The target is the DnaJ domain-containing protein, from Bacteria.

Target sequence: LKSAFNEHKENLNDVFEVAKDFLKEVPLPKNERLNVLRVLVFMALIDAEFNAKKRELLEQIARAFNIAKSELEAFIESLSRLKSPKKELNENEAYALLELKAGASLSEVKKQYRALAKKYHPDILNANNVSEEELKKGVEQFQKINEAYEFLKKKLS

Starting binder, a 66-residue minibinder: MEEPEIEIIEKIAFKELIRIIRRYSGKGKKGSSIARKFLWRFIGLLPGDKPEKEFHRFIKRAKKRD

Backbone model:
Amino acid sequence: LKSAFNEHKENLNDVFEVAKDFLKEVPLPKNERLNVLRVLVFMALIDAEFNAKKRELLEQIARAFNIAKSELEAFIESLSRLKSPKKELNENEAYALLELKAGASLSEVKKQYRALAKKYHPDILNANNVSEEELKKGVEQFQKINEAYEFLKKKLS
Amino acid sequence: MEEPEIEIIEKIAFKELIRIIRRYSGKGKKGSSIARKFLWRFIGLLPGDKPEKEFHRFIKRAKKRD
Repeated sequence: LKSAFNEHKENLNDVFEVAKDFLKEVPLPKNERLNVLRVLVFMALIDAEFNAKKRELLEQIARAFNIAKSELEAFIESLSRLKSPKKELNENEAYALLELKAGASLSEVKKQYRALAKKYHPDILNANNVSEEELKKGVEQFQKINEAYEFLKKKLS
Repeated sequence: MEEPEIEIIEKIAFKELIRIIRRYSGKGKKGSSIARKFLWRFIGLLPGDKPEKEFHRFIKRAKKRD
């Protein structure tokens, strides 16, 4: 009993209680609890291997937030697609995706990318309570602008 | 992995967490403290091999812009 609890030192049971205490201090309706959880999933995915320990931590937070495991799994799958860029672009397509004319400078490309990334970022779209259909389209567009930016950055460097 | 793109996304995600906390806590600057405490306890969810360093990096970056 005590060894199992020590094994979960900053993990499963402690995380559940901390998440419950968080909600006592910061009462959130379900849509905002979903937004918090999605941000945490995104942070867990962005720059590191998503392993079983991170999944278990997120599951405890979801439990404390009264969010179904299936909803958490949907977030993980959806956000994991952001790390799998689509196929090849040509130069004209890349400029078009960034809503620029061909020949735009790297400075213009960077400025436009930042504006579009802010507009289509999945966490921003969800925070603005867009529909599920709009979210799906926004995530797809976000992936396209990332690919276009990487293509042009490489070409124009 | 491209540093400028990830940095922008990280800043947006962290600001959204702080915004939510502040809105529902009614405690402005305390909302930022609550966000720190919450993220610290879930430090294993932060990217990288050294979660304390990444946490301080997030806080420093968030302060620089706003």

All structures here, and every stated gain or loss in binding, come from a structure prediction model; nothing was measured in a laboratory.

Trial 1. The parent, meaning the best design so far, is the starting binder. Real talk, is S25E/G44Y bad news for binding?

Result: Yes, predicted binding suffers, and the parent stays. Binder S25, in the loop between helices 1 and 2, only grazes target E25 and V26; G44, in helix 2, lightly touches K54. The double mutant gives no reliable pose, so its new contacts can't be read. One plausible factor is that S25E sets a negative charge near the target's own E25.

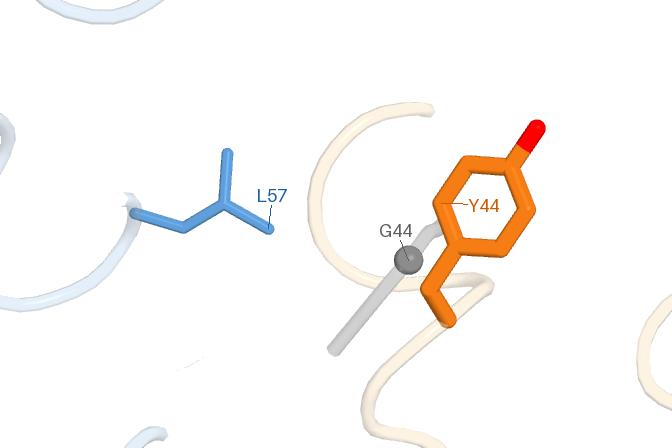
Close-up of G44Y near target L57, with the old side chain in gray, the new one in orange and target residues in blue. In every panel, a dashed line is a polar contact in that particular model; the description keeps to bonds found in a majority of the models.

Trial 2. Which better describes the I6K/G48S variant: a stronger binder than the parent, or a weaker one?

Result: A stronger binder, by prediction, so both mutations carry forward. I6, near the start of helix 1, rests on target I46; K6 instead forms a salt bridge with D47. G48, in a loop, brushes D47, while S48 makes no steady contact. The opposite charges of K6 and D47 probably help, but the whole pose also shifts: E5 now pairs with K153, and I8 and I12 gain contacts with Y113 and A117. The gain can't be pinned on one mutation.

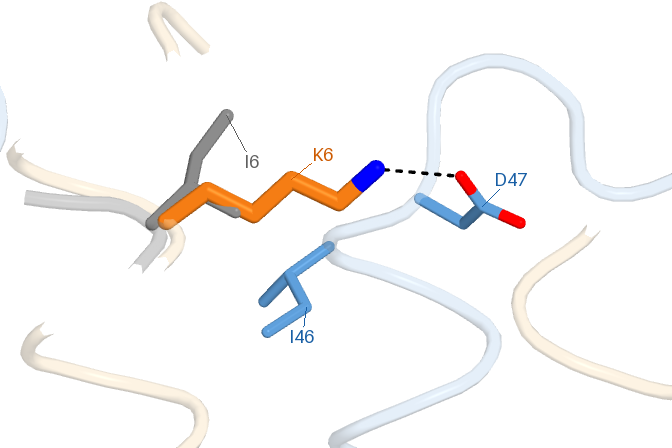
Close-up of I6K with target residues I46 and D47.

Trial 3. Quick sanity check on E10L/L45I: gain, loss, or wash?

Result: Wash; predicted binding is about the same, and the parent stays. In helix 1, E10 makes little contact, whereas L10 lies against target M43 and I46. In helix 2, I45 keeps L45's contact with L57, and its backbone adds a hydrogen bond to K54. The extra contacts bring no predicted gain, and the contacts don't show why.

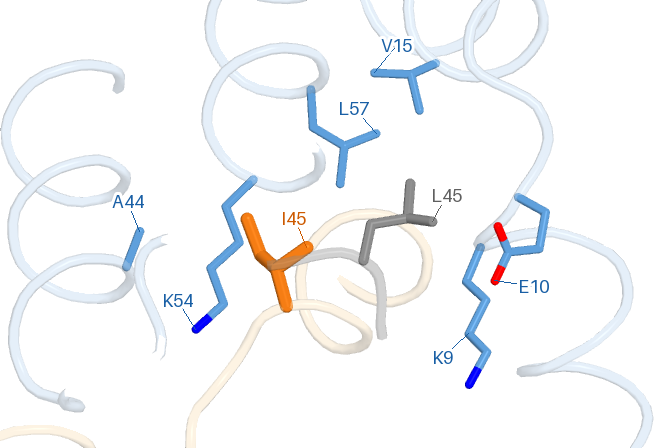
Close-up of L45I, with target residues including A44, K54 and L57.

Trial 4. Assess whether E10K/L45F damages binding to the target.

Result: It doesn't; predicted binding is essentially stable, and the parent stays. K10 reaches target I46 and forms a salt bridge with D47, a residue K6 already engages. F45 still meets L57 and adds A44 and K54. Position 45 seems to accept a larger side chain if it is greasy, though more contact again brings no predicted advantage.

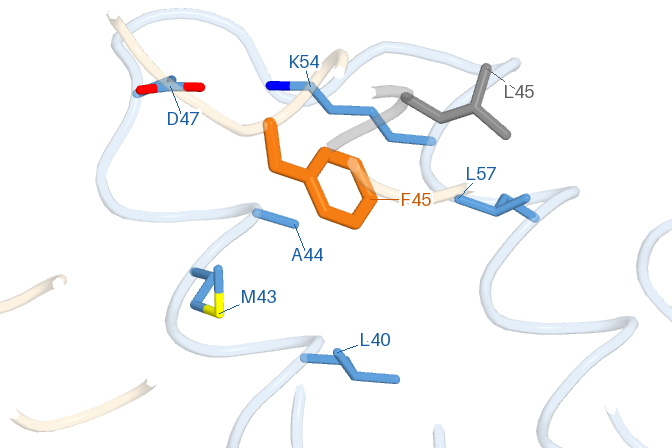
Close-up of L45F, the old binder laid onto the new pose, with target residues including A44, K54 and L57.

Trial 5. Is the S25G/R41E variant worth synthesizing if my goal is tighter predicted binding?

Result: No, it is predicted to bind worse, so the parent stays. S25 makes only slight contact with target E25 and V26. R41, in helix 2, does more: it hydrogen-bonds to H8 and lies against H8 and V18. No dependable pose emerges for the variant. R41E reverses the charge on a shorter side chain, which likely can't replace arginine's contacts, but S25G changed too.

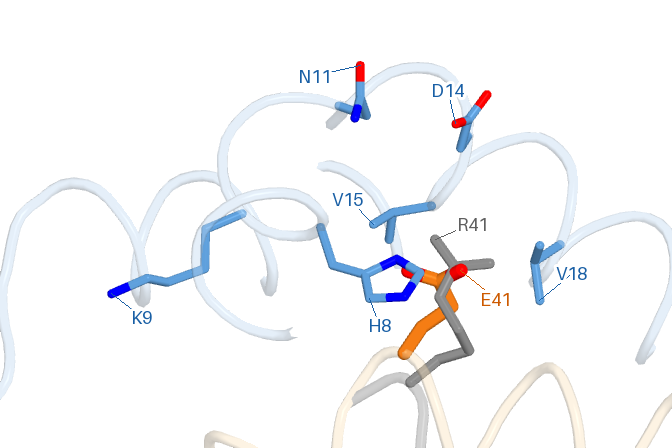
Close-up of R41E, with target residues including H8, D14 and V18.

Trial 6. True or false: relative to the parent, F38L/F42W would favor binding to the target.

Result: False; it would strongly disfavor binding, according to the model, and the parent stays. Both phenylalanines sit in helix 2 among greasy target residues: F38 against F22, V36 and L40, F42 against V15, L40 and I61. The variant's pose is unreliable. Leucine is smaller than phenylalanine and tryptophan is larger, so a tightly fitted pocket may tolerate neither change, but the pair doesn't say which matters more.

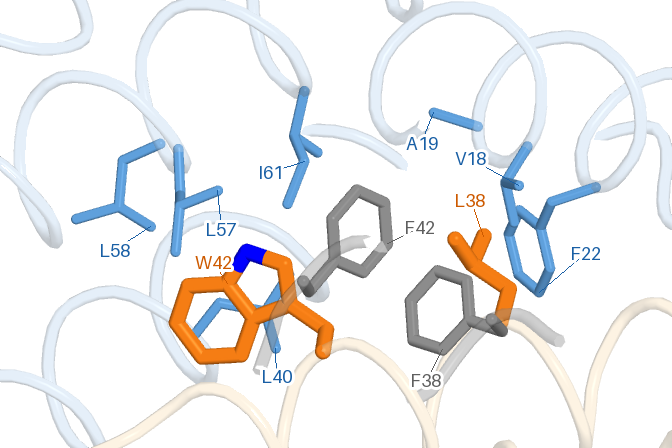
Close-up of F42W and F38L, with target residues including F22, L40 and I61.

Trial 7. Real talk, is F42Y/L45Y bad news for binding?

Result: Yes, very bad: predicted binding drops sharply, and the parent stays. F42 touches target V15, L40 and I61, and L45 touches L57, all nonpolar. The model can't place the variant with confidence. Each tyrosine brings a polar hydroxyl to a greasy surface, a likely cost. At position 45, phenylalanine was tolerated in trial 4, so an aromatic ring alone is not an obvious problem there.

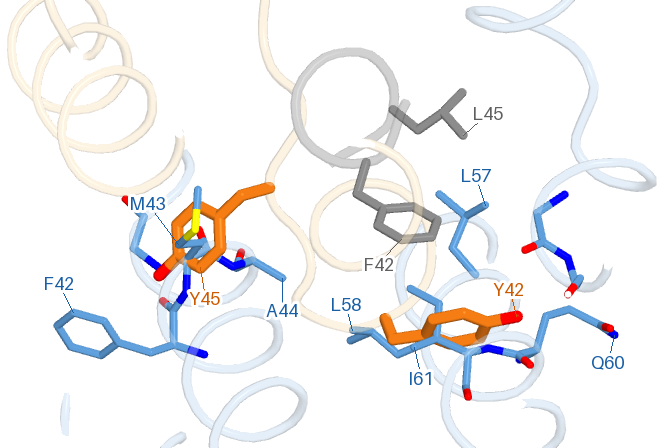
Close-up of L45Y and F42Y, the variant laid onto the earlier design's pose, with target residues including V15, L57 and I61.

Trial 8. Which better describes the A13Y/R41T variant: a stronger binder than the parent, or a weaker one?

Result: A weaker one, by prediction; the parent stays. A13, in helix 1, touches target M43, while the far bulkier Y13 meets V39 and F42. T41 loses arginine's hydrogen bond to H8 and just grazes V18. The pose shifts, and E5 loses its salt bridge with K153. Tyrosine's bulk may force that shift, though the shorter, uncharged T41 could also contribute to the predicted loss.

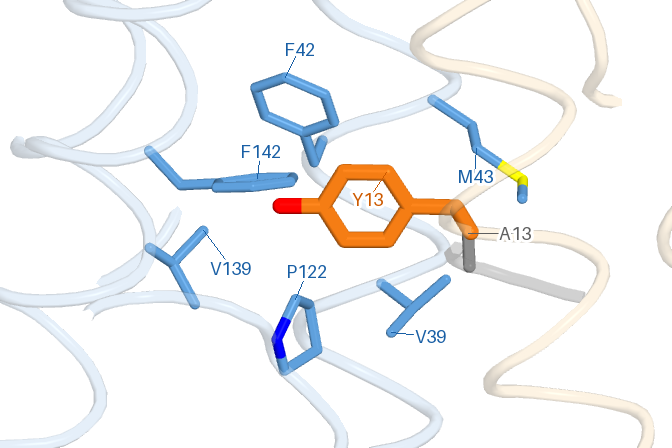
Close-up of A13Y, with target residues including V39, F42 and M43.

Trial 9. Quick sanity check on I21V/P47R: gain, loss, or wash?

Result: Loss, and a large one by prediction; the parent stays. I21, in helix 1, sits against target F22, and P47, in a loop, against D47. The variant has no trustworthy pose. Valine is only slightly smaller than isoleucine, and arginine's charge is opposite to that of D47, so the known contacts don't explain so steep a fall.

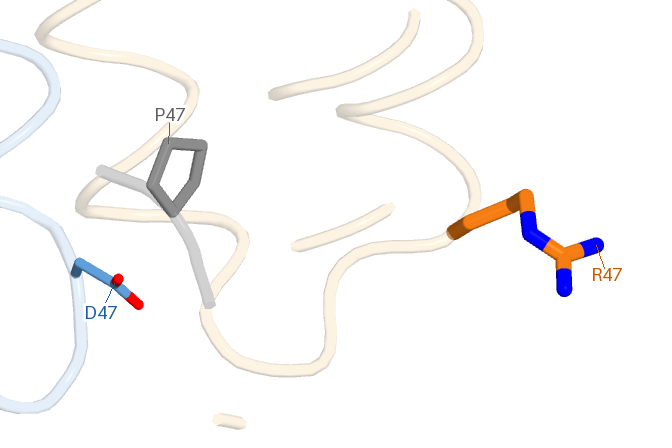
Close-up of P47R with target D47, the variant laid onto the earlier design's pose.

Trial 10. Assess whether E2D/Y24N damages binding to the target.

Result: It doesn't; predicted binding improves, and both mutations carry forward. At the binder's start, D2 loses E2's salt bridge with target K153. At the end of helix 1, Y24 covers L28, P29 and E32; N24 keeps L28 and E32 and adds a hydrogen bond to E32. Nearby, R23 gains a salt bridge with E32. These polar contacts may outweigh the lost ones, which include F14 with M43 and I20 with L28, but the two mutations aren't separated.

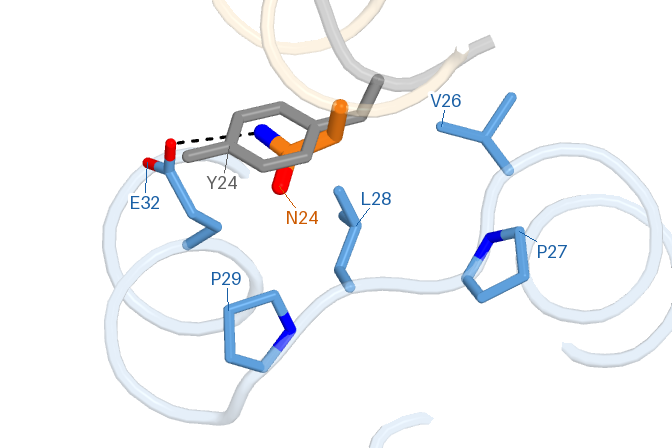
Close-up of Y24N, with target residues including L28, P29 and E32.

Trial 11. Is the E10L/I34G variant worth synthesizing if my goal is tighter predicted binding?

Result: Yes, likely worth it: predicted binding rises, and both mutations carry forward. L10 meets target M43, I46 and D47, where E10 had no steady contact. In helix 2, G34 gives up I34's contacts with F22, E25 and V26, but its backbone hydrogen-bonds to E25. Leucine's greasy contact with M43 and I46 is a reasonable contributor, yet E10L with L45I was neutral, so the credit stays shared.

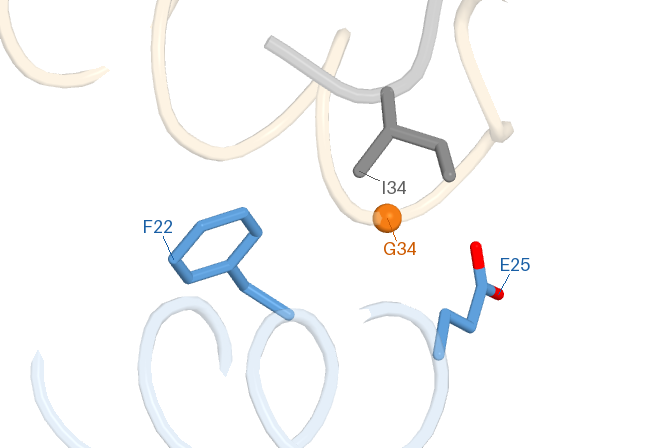
Close-up of I34G with target residues F22 and E25, the old binder laid onto the new pose.

Trial 12. True or false: relative to the parent, E5V/S33R would favor binding to the target.

Result: False; it would disfavor binding, the model predicts, so the parent stays. V5, in helix 1, keeps E5's contact with target Y149 and adds Y113 and N146. At the start of helix 2, S33's backbone hydrogen bond to E25 disappears, and R33 hardly makes contact. S48's backbone also loses its hydrogen bond to D47. These losses may outweigh what V5 adds.

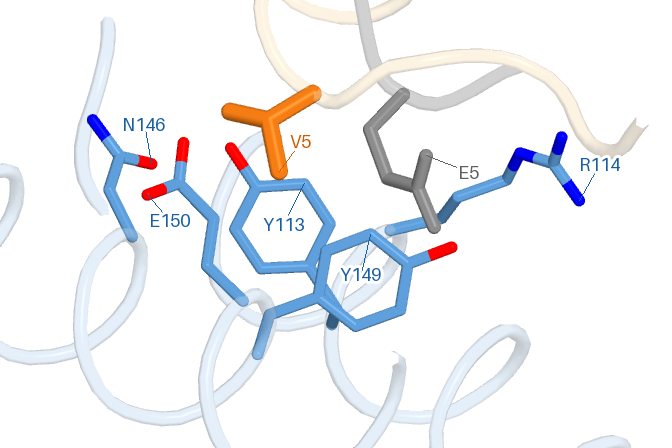
Close-up of E5V, with target residues including Y113, N146 and Y149.

Trial 13. Real talk, is E5V/F38M bad news for binding?

Result: Yes, predicted binding suffers, and the parent stays. V5 touches target Y149 and E150. The bigger change is at position 38: F38 contacts V18, A19, F22, V36, L40, I61 and F65, whereas M38 keeps only F22 and picks up D21 and E25. Exchanging greasy neighbors for acidic ones probably hurts. G34's backbone hydrogen bond to E25 is lost as well.

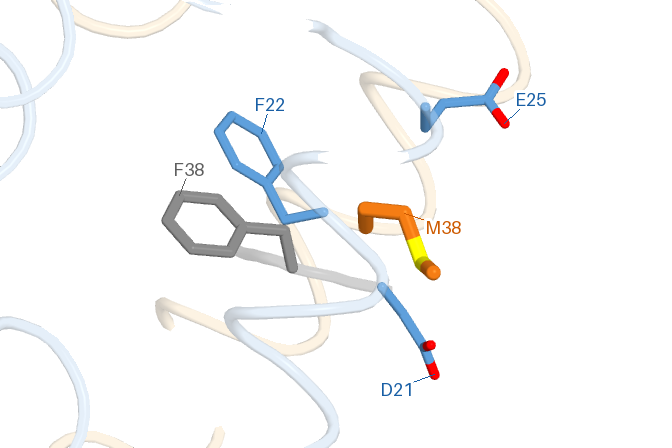
Close-up of F38M with target residues D21, F22 and E25, the old binder laid onto the new pose.

Trial 14. Which better describes the L10R/L17F variant: a stronger binder than the parent, or a weaker one?

Result: A weaker one, by prediction; the parent stays. R10 forms a salt bridge with target D47 but gives up M43 and I46. Also in helix 1, F17 keeps V36 and gains F22 but loses V39 and L40. One new charge pair probably doesn't repay the lost greasy contact, though the trial can't divide the blame.

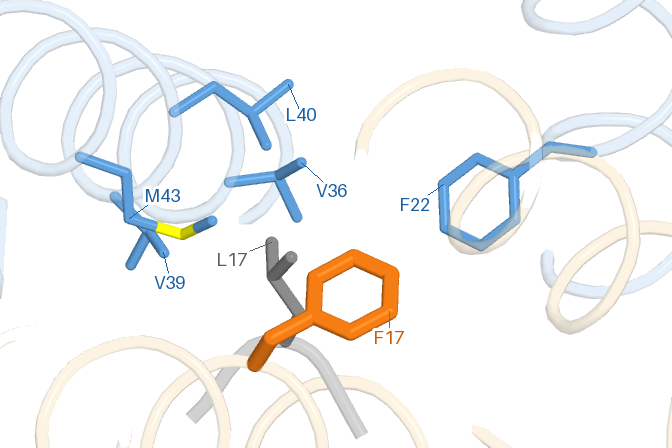
Close-up of L17F, with target residues including F22, V36, V39 and L40.

Trial 15. Quick sanity check on A13P/L46R: gain, loss, or wash?

Result: Loss, with predicted binding far weaker; the parent stays. A13 sits within helix 1 against target F42 and M43, and L46 lies in a loop against D47. No credible pose is found for the variant. Proline tends to disrupt helices, so A13P is a likely contributor, but L46R was changed alongside it.

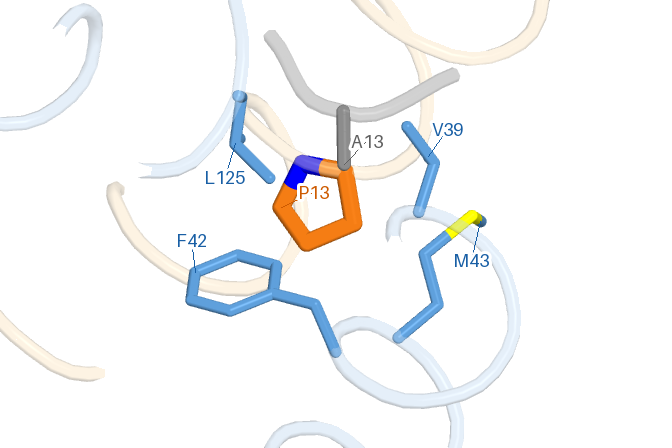
Close-up of A13P, the variant laid onto the earlier design's pose, with target residues including F42 and M43.

Trial 16. Assess whether E5V/I9L damages binding to the target.

Result: It doesn't; predicted binding improves, and both mutations carry forward. V5 exchanges E5's single contact with target Y149 for contacts with Y113, N146 and Y149. L9, in helix 1, keeps all of I9's partners: F42, I46 and F142. D2 now reaches E150, partly through a backbone hydrogen bond, and L46 gains M43. V5's wider nonpolar contact may help, but E5V also appeared in two pairs predicted to be weaker, so its own effect is unsettled.

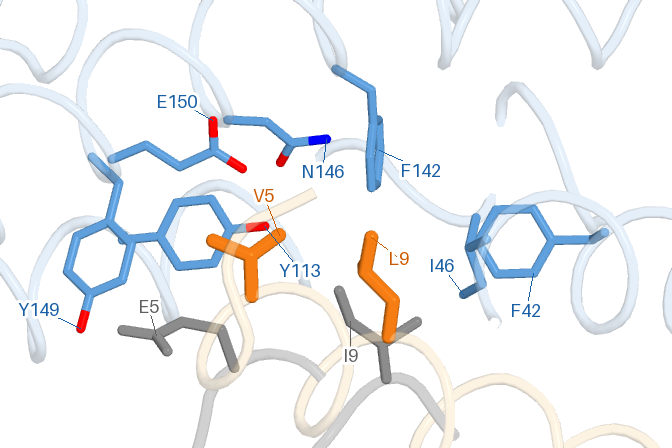
Close-up of I9L and E5V, with target residues including F42, Y113, F142 and Y149.

This last variant is the overall best, with predicted binding far stronger than the starting design's.

Final binder sequence: MDEPVKEILLKIAFKELIRIIRRNSGKGKKGSSGARKFLWRFIGLLPSDKPEKEFHRFIKRAKKRD

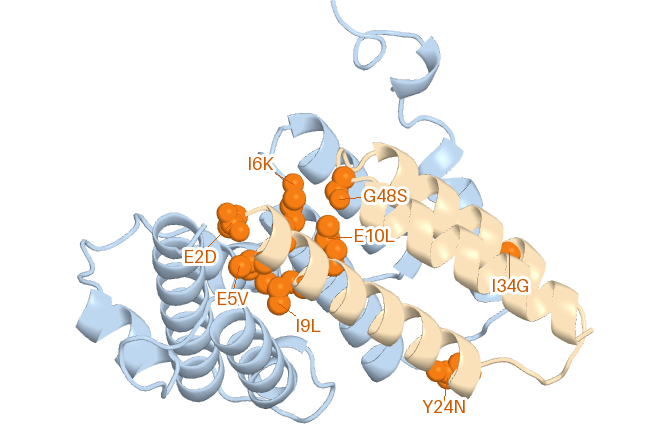
The whole final complex, target in pale blue and binder in pale orange, with side chains that differ from the start shown as orange spheres.

What does this target want from a binder? The predictions favor two helices presenting a greasy face. In helix 1, L9, L10, A13, L17 and I21 meet target residues such as F42, M43, I46, V36, V39 and F22. Position 13 seems to need a small residue that suits a helix: the pairs with tyrosine and proline both fell. In helix 2, F38 and F42 look best left as phenylalanine, since every pair that altered either one lost predicted binding. Position 45 accepts leucine, isoleucine or phenylalanine, while its one tyrosine variant failed alongside F42Y.

Around that core, charge should complement the target. K6 suits D47, R23 suits E32, and R41, which pairs with D14 in the final model, is worth keeping: both pairs that replaced it lost predicted binding. N24 offers E32 a hydrogen bond. At position 10, leucine has the better record, though lysine was neutral in its pair and arginine came with a loss.

The predictions advise against polar groups in the greasy core, proline within helix 1, and arginine at loop positions 46 and 47, though both arginines were tested beside another mutation. Extra contacts alone are no guarantee: two variants gained them and stayed level. Because every trial changed two residues, these remain leads to test one mutation at a time.